A leucine on one of the target's helices sat in the path of both the binder's framework and its CDR3, with an acidic loop close by. The target was an HPr family phosphocarrier protein from a Planctomycetota bacterium, and the binder was a 125-residue nanobody. All structures and outcomes here were computed, and none was tested at the bench.

Target sequence: MEVERTVTVSNKYGLHARASTVLVKTATQYESDVRLGREGGDDFVDAKSILGIMSMGAECGANLCLKAEGADATDALDAISDLFKRKFDEE

Starting nanobody, numbered sequentially along the chain: EVQLLESGGGLVQPGGSLRLSCAASGRSLKNIVLGWFRQAPGKGREFVATIRWSNGRTYYGDSVKGRFTISRDNSKNTAYLQMNSLRAEDTAVYYCAAHRIKKYGEPVGADSEYWGQGTQVTVSS

Modelled complex:
């Protein structure tokens, strides 16, 4: 079953190298496949790939779509959504 | 499948310059992000730079911004990392990597990311 969420980048510097590293570490804790794309876009990157995440260039204010598929998909998206809520612990 | 071959590593003095190449083959780079990582002895792998092949958009790690430039040559399927103002702390094995951007309906996980063998860069007086 696939689960999806919309999140907003609200940390000041967006998905820069540190925030992207934290996102990858969190996603990697889960067995589910996790995809990240821009809201309304048709492309996705693997949220477990630092290259993928960095290439999006998501700045503060960007709206992103998270999709996860697997046994722990809801848990994965809950954890990742929480990172965005906490602004990656950057403020 | 994408195959990556790095070249251009070597020994250089502090303040010097070096250009790394990453030749890619195996499939179209249209939906590929290419990037460079480095790993110094006793440290984890550090993100250096990335370029999205389709539009040439680039992003850099904080430690190299302003000194390194990533670029690509579409006709040669090759990405470059121009390294200027090199410092001792830039000494590392540099890895080329590629990530495949996917469309809705494609399987996640399969053949998503590829890595080269690495090339040594040593900055020493």
């Amino acid at each position: 079953m696939e689960v999806e969420r919309t999140v907003t980048v609200s940390n000041k510097y967006g998905l820069h190298a540190r925030a992207s590293t934290v996102l990858v570490k969190t996603a990697t804790q889960y067995e589910s496949d996790v995809r990240l794309g821009r809201e309304g876009g048709d492309d996705f990157v693997d949220a477990k790939s630092i290259l993928g995440i960095m290439s999006m260039g998501a700045e503060c204010g960007a709206n992103l779509c998270l999709k996860a598929e697997g046994a722990d998909a809801t848990d994965a998206l809950d954890a990742i959504s929480d990172l965005f809520k906490r602004k990656f612990d950057e403020e | 499948e994408v195959q990556l071959l790095e070249s251009g590593g070597g020994l250089v003095q502090p303040g010097g310059s070096l250009r790394l190449s990453c030749a890619a083959s195996g499939r179209s780079l249209k939906n590929i992000v290419l990037g460079w990582f480095r790993q110094a002895p006793g440290k984890g792998r550090e993100f250096v730079a990335t370029i999205r092949w389709s539009n040439g958009r680039t992003y850099y790690g904080d430690s190299v911004k302003g000194r390194f430039t990533i670029s690509r040559d579409n006709s040669k399927n090759t990405a470059y990392l121009q390294m200027n103002s090199l410092r001792a702390e830039d000494t590392a094995v540099y890895y080329c990597a590629a990530h495949r951007i996917k469309k809705y309906g494609e399987p996640v996980g399969a053949d998503s990311e590829y890595w080269g063998q690495g090339t040594q860069v040593t900055v020493s007086s």

That leucine was L51. At the start, the binder's framework residues F37 and F47 covered target I50, L51 and M54, while binder V33 and Y59 met the helix around S55. In CDR3, H99 lay against target L51 and hydrogen-bonded to D46 and S49, and residues 101 to 103 followed the target's loop from D42 to V45. Each step mutated the parent, meaning the best design up to that point, and was judged against it.

## Step 1: K102R+V108P

For the K102R+V108P variant, we expected stronger binding than the parent's. Both positions lay in CDR3. K102 had offered only a backbone hydrogen bond to target F44. Arginine kept that bond and formed a salt bridge with target D33, despite approaching the positive R35. P108 stayed against target D33, traded R35 for E69, and may have stiffened the loop. The pair was carried forward, with their separate contributions unknown.

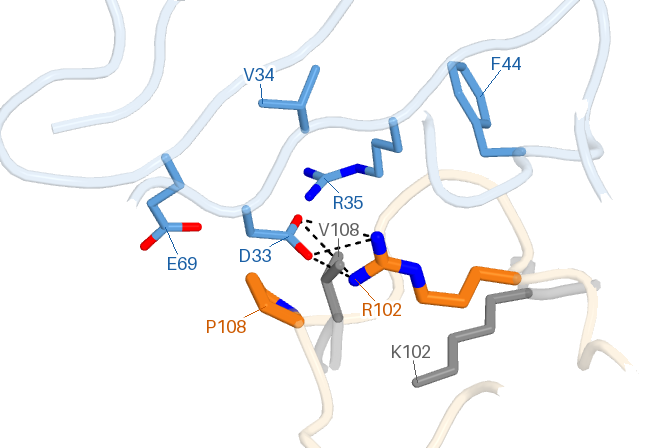
K102R+V108P near target D33, R35, F44 and E69, with old side chains in gray, new ones in orange and target residues in blue. These views use one predicted model apiece and draw its polar contacts as dashes; the description keeps to bonds found in a majority of the models.

## Step 2: G35W+P108E

The predicted outcome of G35W+P108E for target engagement was a large loss. No reliable pose emerged. G35, in CDR1, had only grazed target L51 and may have left too little room for tryptophan. Glutamate at 108 would have brought negative charge beside target D33 and E69. Either could have been responsible.

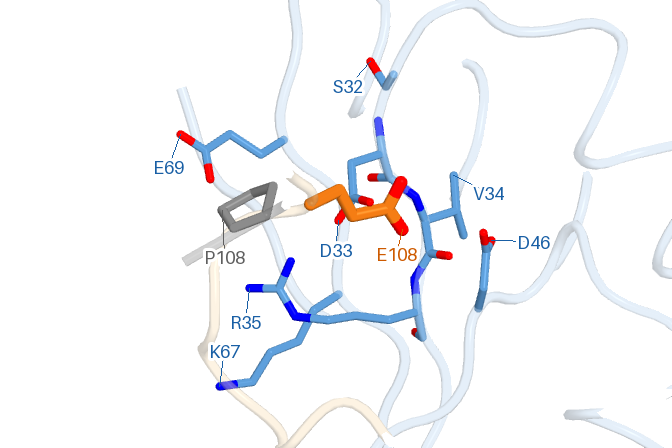
P108E laid onto the parent's pose, near target D33, R35 and E69.

## Step 3: A97W+R102K

With A97W+R102K, the modelled result was a large loss of binding. The complex could not be placed with confidence. Reverting R102 put its salt bridge to target D33 at risk, but the starting design had docked with lysine there. Suspicion therefore fell more on tryptophan crowding the base of CDR3, where A97 had just reached target L51.

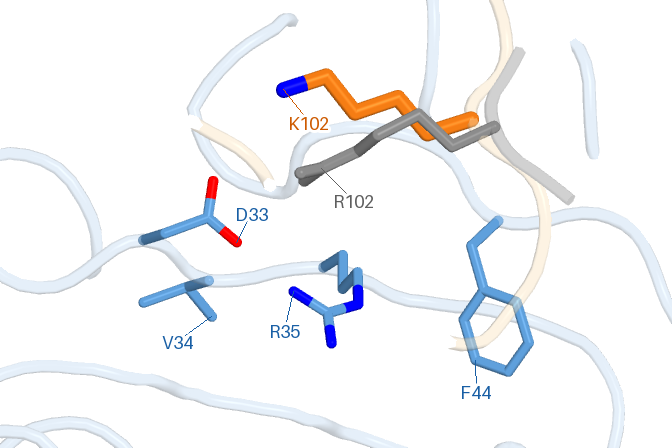
R102K laid onto the parent's pose, near target D33, R35 and F44.

## Step 4: S112Y+E113D

We expected the S112Y+E113D variant to bind far more weakly than the parent. Late in CDR3, S112 had brushed target D46, whereas tyrosine found no stable partner. The shorter D113 kept the hydrogen bond to target S49 and added contact with L51. Further away, binder K103 lost its salt bridge to target D42 and binder T50 left M54, hinting that the fit had shifted.

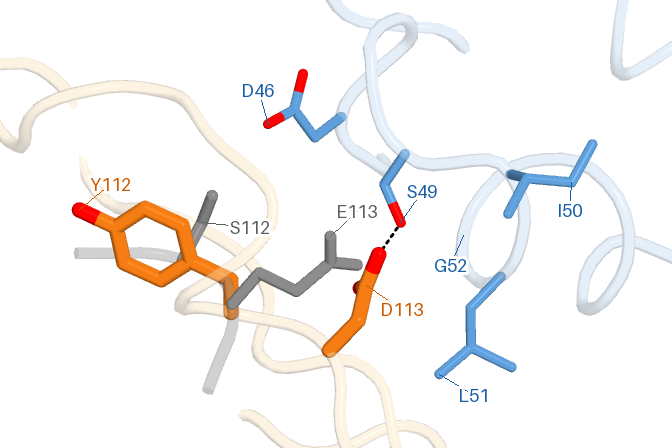
S112Y+E113D near target D46, S49 and L51.

## Step 5: L34I+S112I

The predicted effect of L34I+S112I on engagement was a loss. Position 34, in CDR1, remained marginal to target L51, as did position 112 to target D46. Binder K103 again let go of target D42, and P108 lost E69. The local contacts explained little, although both variants that enlarged S112 had now fared worse.

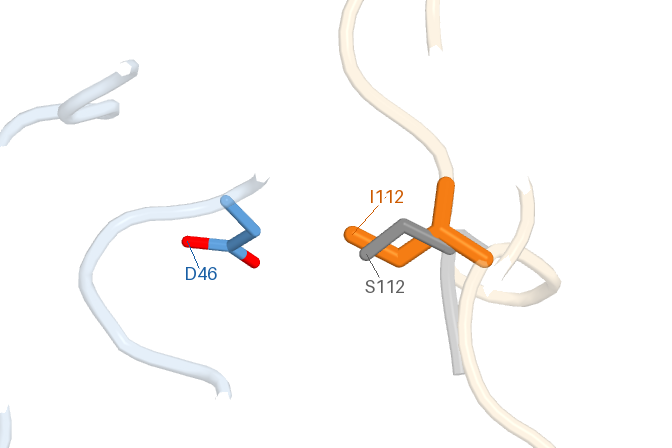
S112I beside target D46.

## Step 6: T50M+R102N

Had the binder taken on T50M+R102N, the predicted result would have been a large loss of binding. In CDR2, methionine extended the contact of position 50 from target M54 to L51 and S55. Asparagine at 102 kept the backbone bond to target F44 but gave up the D33 salt bridge and the packing against R35. Wider contact with the helix did not rescue the pair, and may itself have meant crowding.

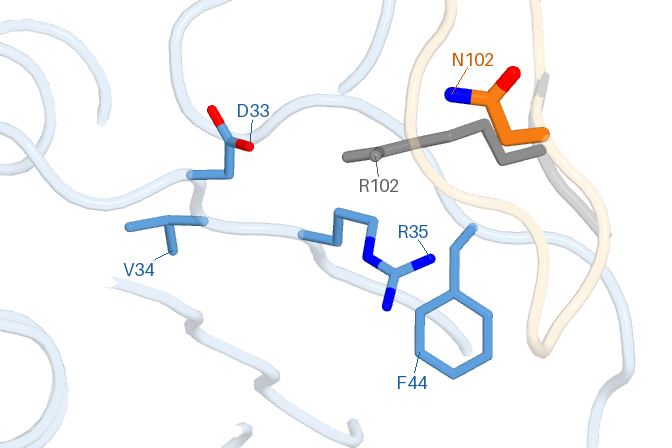
R102N near target D33, R35 and F44.

## Step 7: K30S

For K30S, we expected binding on par with the parent's. Neither lysine nor serine at this CDR1 position held a lasting contact with the target, so the charge appeared dispensable. The parent was kept.

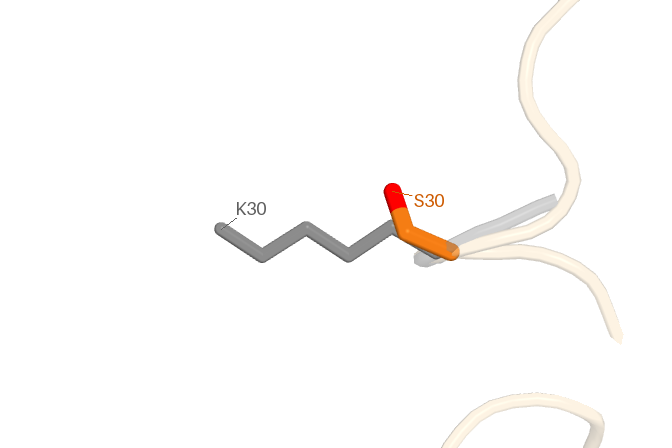
K30S, with no target residue near enough to draw.

## Step 8: I101N+Y104Q

The computed outcome of I101N+Y104Q for engagement was a large loss. The variant had no trustworthy pose. In the parent's CDR3, I101 had rested on target D43, while Y104 had hydrogen-bonded to D42 and lain against F44 and K67. Smaller or more polar amide side chains probably supplied less of the packing that steadied the two loops together.

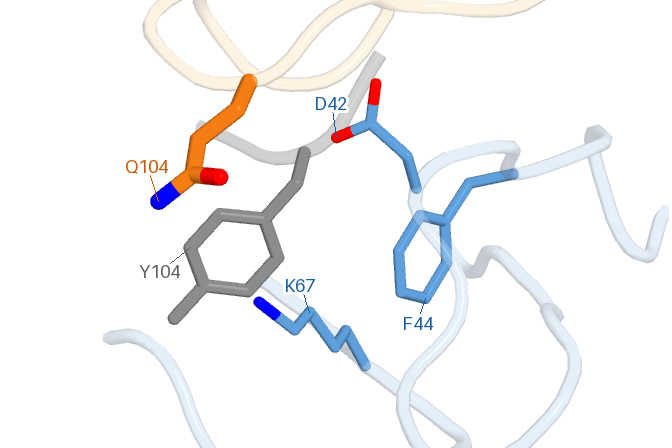
Y104Q laid onto the parent's pose, near target D42, F44 and K67.

## Step 9: I32Y

With I32Y, the modelled result was an improvement in binding. Neither residue at this CDR1 position touched the target consistently. Binder T50 even lost contact with target M54, and binder K103 with D42, so the contacts did not explain the gain. An effect on the binder's own loop shapes was possible. I32Y joined the parent.

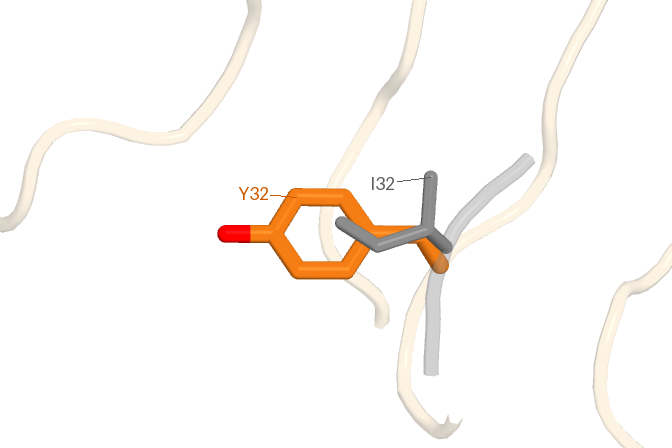
I32Y, with no target residue close enough to show.

## Step 10: H99Y

We expected far weaker binding from H99Y than from the parent. Tyrosine touched the same target residues as histidine (V45, D46, S49, L51 and G52) and kept the bond to the D46 backbone, but lost the hydrogen bond to S49. Binder Y59 also slipped off target S55, and binder R57 came near the like charge of target R38. This single mutation suggested that the niche needed histidine's compact ring and well-placed nitrogens.

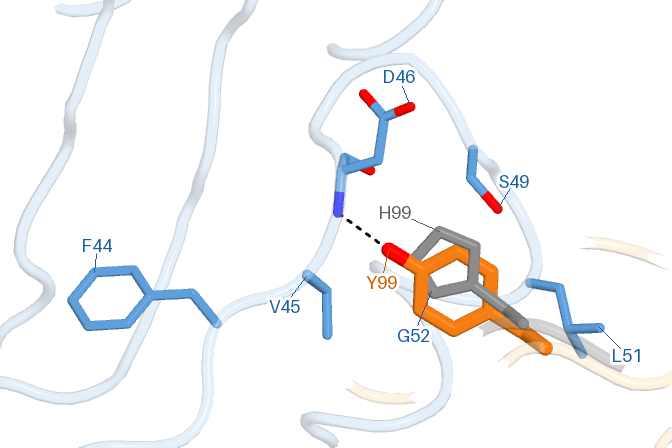
H99Y among target V45, D46, S49, L51 and G52.

## Step 11: T50P

T50P left predicted engagement essentially unchanged. Proline lay against target S55, as threonine did in this parent. Binder Y59 gained packing and a hydrogen bond at target M54 but left M56, and binder V33 lost L51. A compact residue without a hydroxyl thus seemed sufficient at 50. The mutation was not retained.

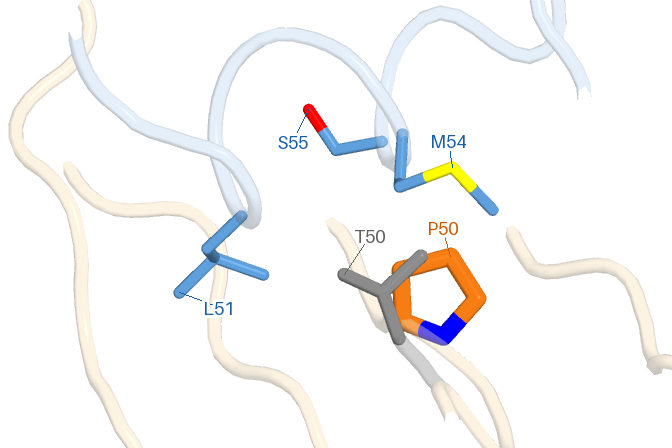
T50P near target L51, M54 and S55.

## Step 12: R102Q+Y104F

Had the binder taken on R102Q+Y104F, the expected result would have been a loss of binding. Glutamine replaced the salt bridge to target D33 with a hydrogen bond to R35. Phenylalanine stayed backbone-paired with target D42 and packed against it, but lost another bond to D42 and the contact with K67. Removing the charge at 102 plausibly contributed, though it was not tested alone.

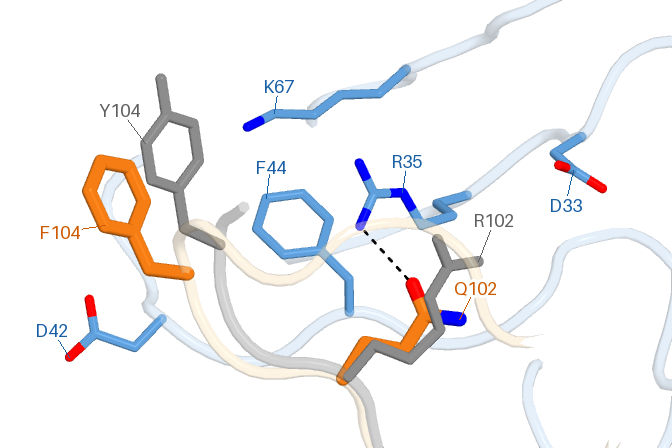
R102Q+Y104F near target D33, R35, D42, F44 and K67.

## Step 13: H99T

For H99T, we expected weaker binding than the parent's. Threonine reached only target L51, giving up the bonds to D46 and S49 and the remaining packing. It fared less badly than tyrosine had, which suggested that underfilling this niche cost less than overfilling it.

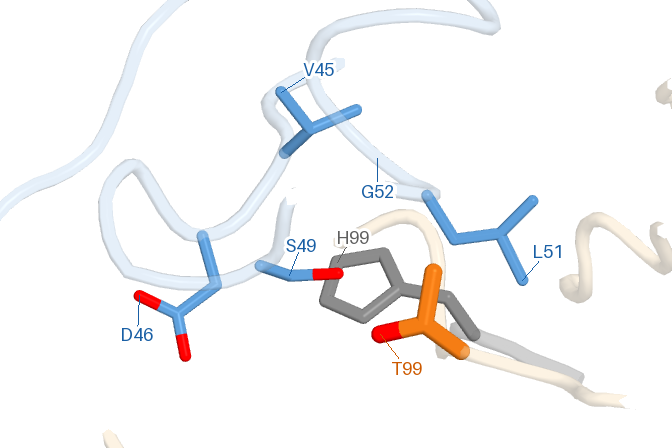
H99T near target D46, S49 and L51.

## Step 14: Y59H+Y104R

The predicted outcome of Y59H+Y104R for engagement was an improvement. In CDR2, H59 gave up contact with target M56, kept S55 and G57, and hydrogen-bonded to the S55 backbone. R104 preserved the bonds to target D42, packed against D42 and F44, and added a bond to the G41 backbone and a salt bridge to E4. Its long, positive side chain appeared to suit this acidic edge, even with target K67 nearby. Both mutations passed into the parent.

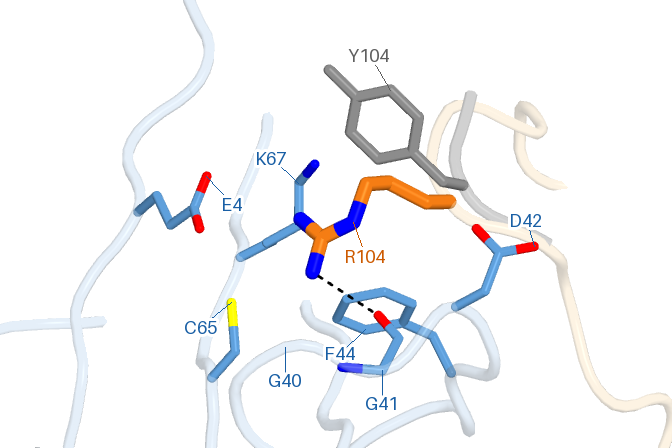
Y104R near target E4, G41, D42, F44 and K67.

## Step 15: L34E+R100Y

With L34E+R100Y, the modelled result was no real change in binding. Before and after, position 34 only skimmed target L51, and position 100 in CDR3 only skimmed target F44. Such peripheral contact may explain why drastic changes of charge were tolerated. Neither mutation was kept.

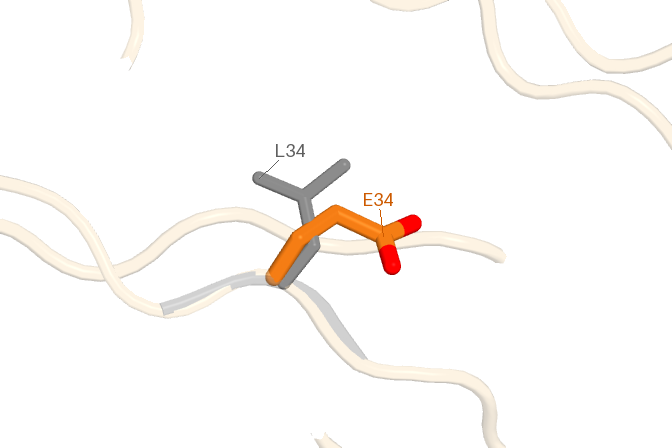
L34E, with no target residue within drawing range.

## Step 16: H59Y+E113D

We expected H59Y+E113D to bind about as well as the parent. The restored tyrosine regained target M56 and bonded to its backbone instead of that of S55. D113 held the bond to target S49. Unless the two mutations offset each other, this pointed to R104 as the larger contributor in step 14, and to S112Y as the likelier liability in step 4. The parent stayed as it was.

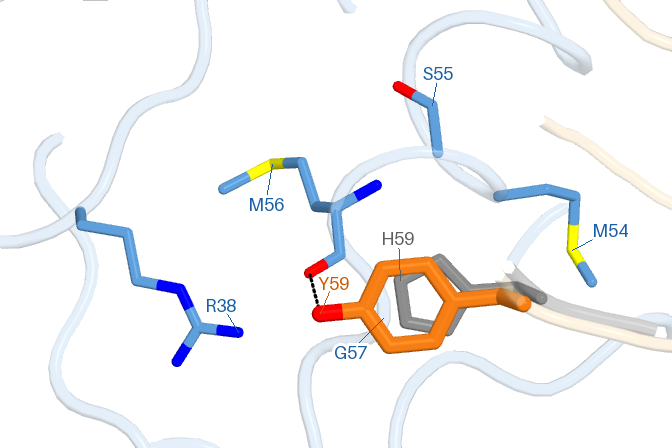
H59Y near target M54, S55, M56 and G57.

## Step 17: T50I+I101E

The computed effect of T50I+I101E on engagement was a large loss. No dependable pose was found. Isoleucine added bulk where T50 had met target S55, and glutamate would have set a negative charge against target D43, where I101 had rested. Repulsion was a plausible cause, but crowding at 50 could not be excluded.

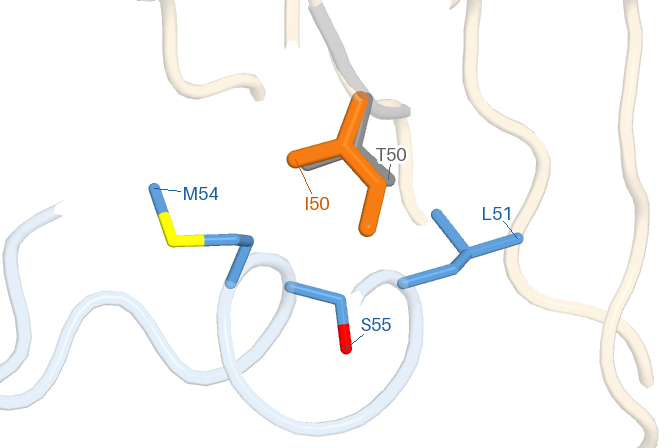
T50I laid onto the parent's pose, near target L51, M54 and S55.

## The final design

The best design was that of step 14, carrying I32Y+Y59H+K102R+Y104R+V108P. Its predicted binding was far better than the starting nanobody's, and its interface was modelled with confidence.

Final sequence: EVQLLESGGGLVQPGGSLRLSCAASGRSLKNYVLGWFRQAPGKGREFVATIRWSNGRTHYGDSVKGRFTISRDNSKNTAYLQMNSLRAEDTAVYYCAAHRIRKRGEPPGADSEYWGQGTQVTVSS

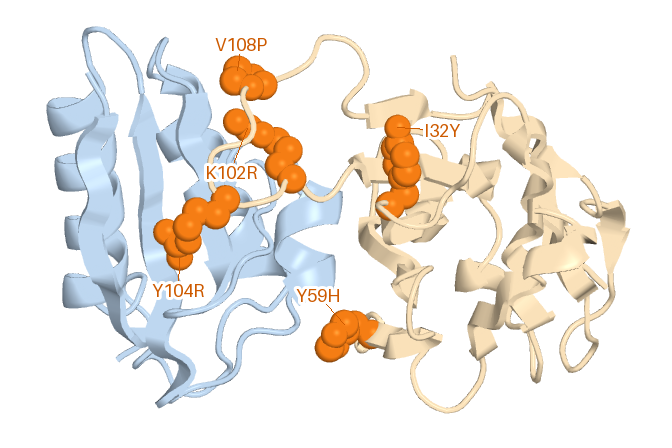
The whole final complex, with the target in pale blue, the binder in pale orange and side chains that differ from the start as orange spheres.

## What the predictions favored

On the target's helix, the predictions favored close cover of I50, L51, M54 and S55. Binder F37, F47 and V33 supplied it, though they were never varied, alongside a compact residue at 50 and histidine or tyrosine at 59. The clearest requirement was binder H99, bonded to target D46 and S49, since both a larger and a smaller replacement lost ground. An acidic residue at 113 also reached target S49.

Along the target's acidic loop and neighbouring strands, the favored CDR3 paired its backbone with D42 and F44 and presented long, positive side chains: R102 to target D33 and R104 to target E4. Binder R52 and K103 formed salt bridges with target D43, and nonpolar I101 and P108 provided packing. Tyrosine at binder position 32 helped without any steady contact.

The predictions argued against tryptophan at binder positions 35 and 97, larger residues at 50 and 112, polar replacements for I101, neutral residues at 102, and acidic ones at 101 or 108. Those cautions all came from paired mutations, so they were less certain than the preference for histidine at 99.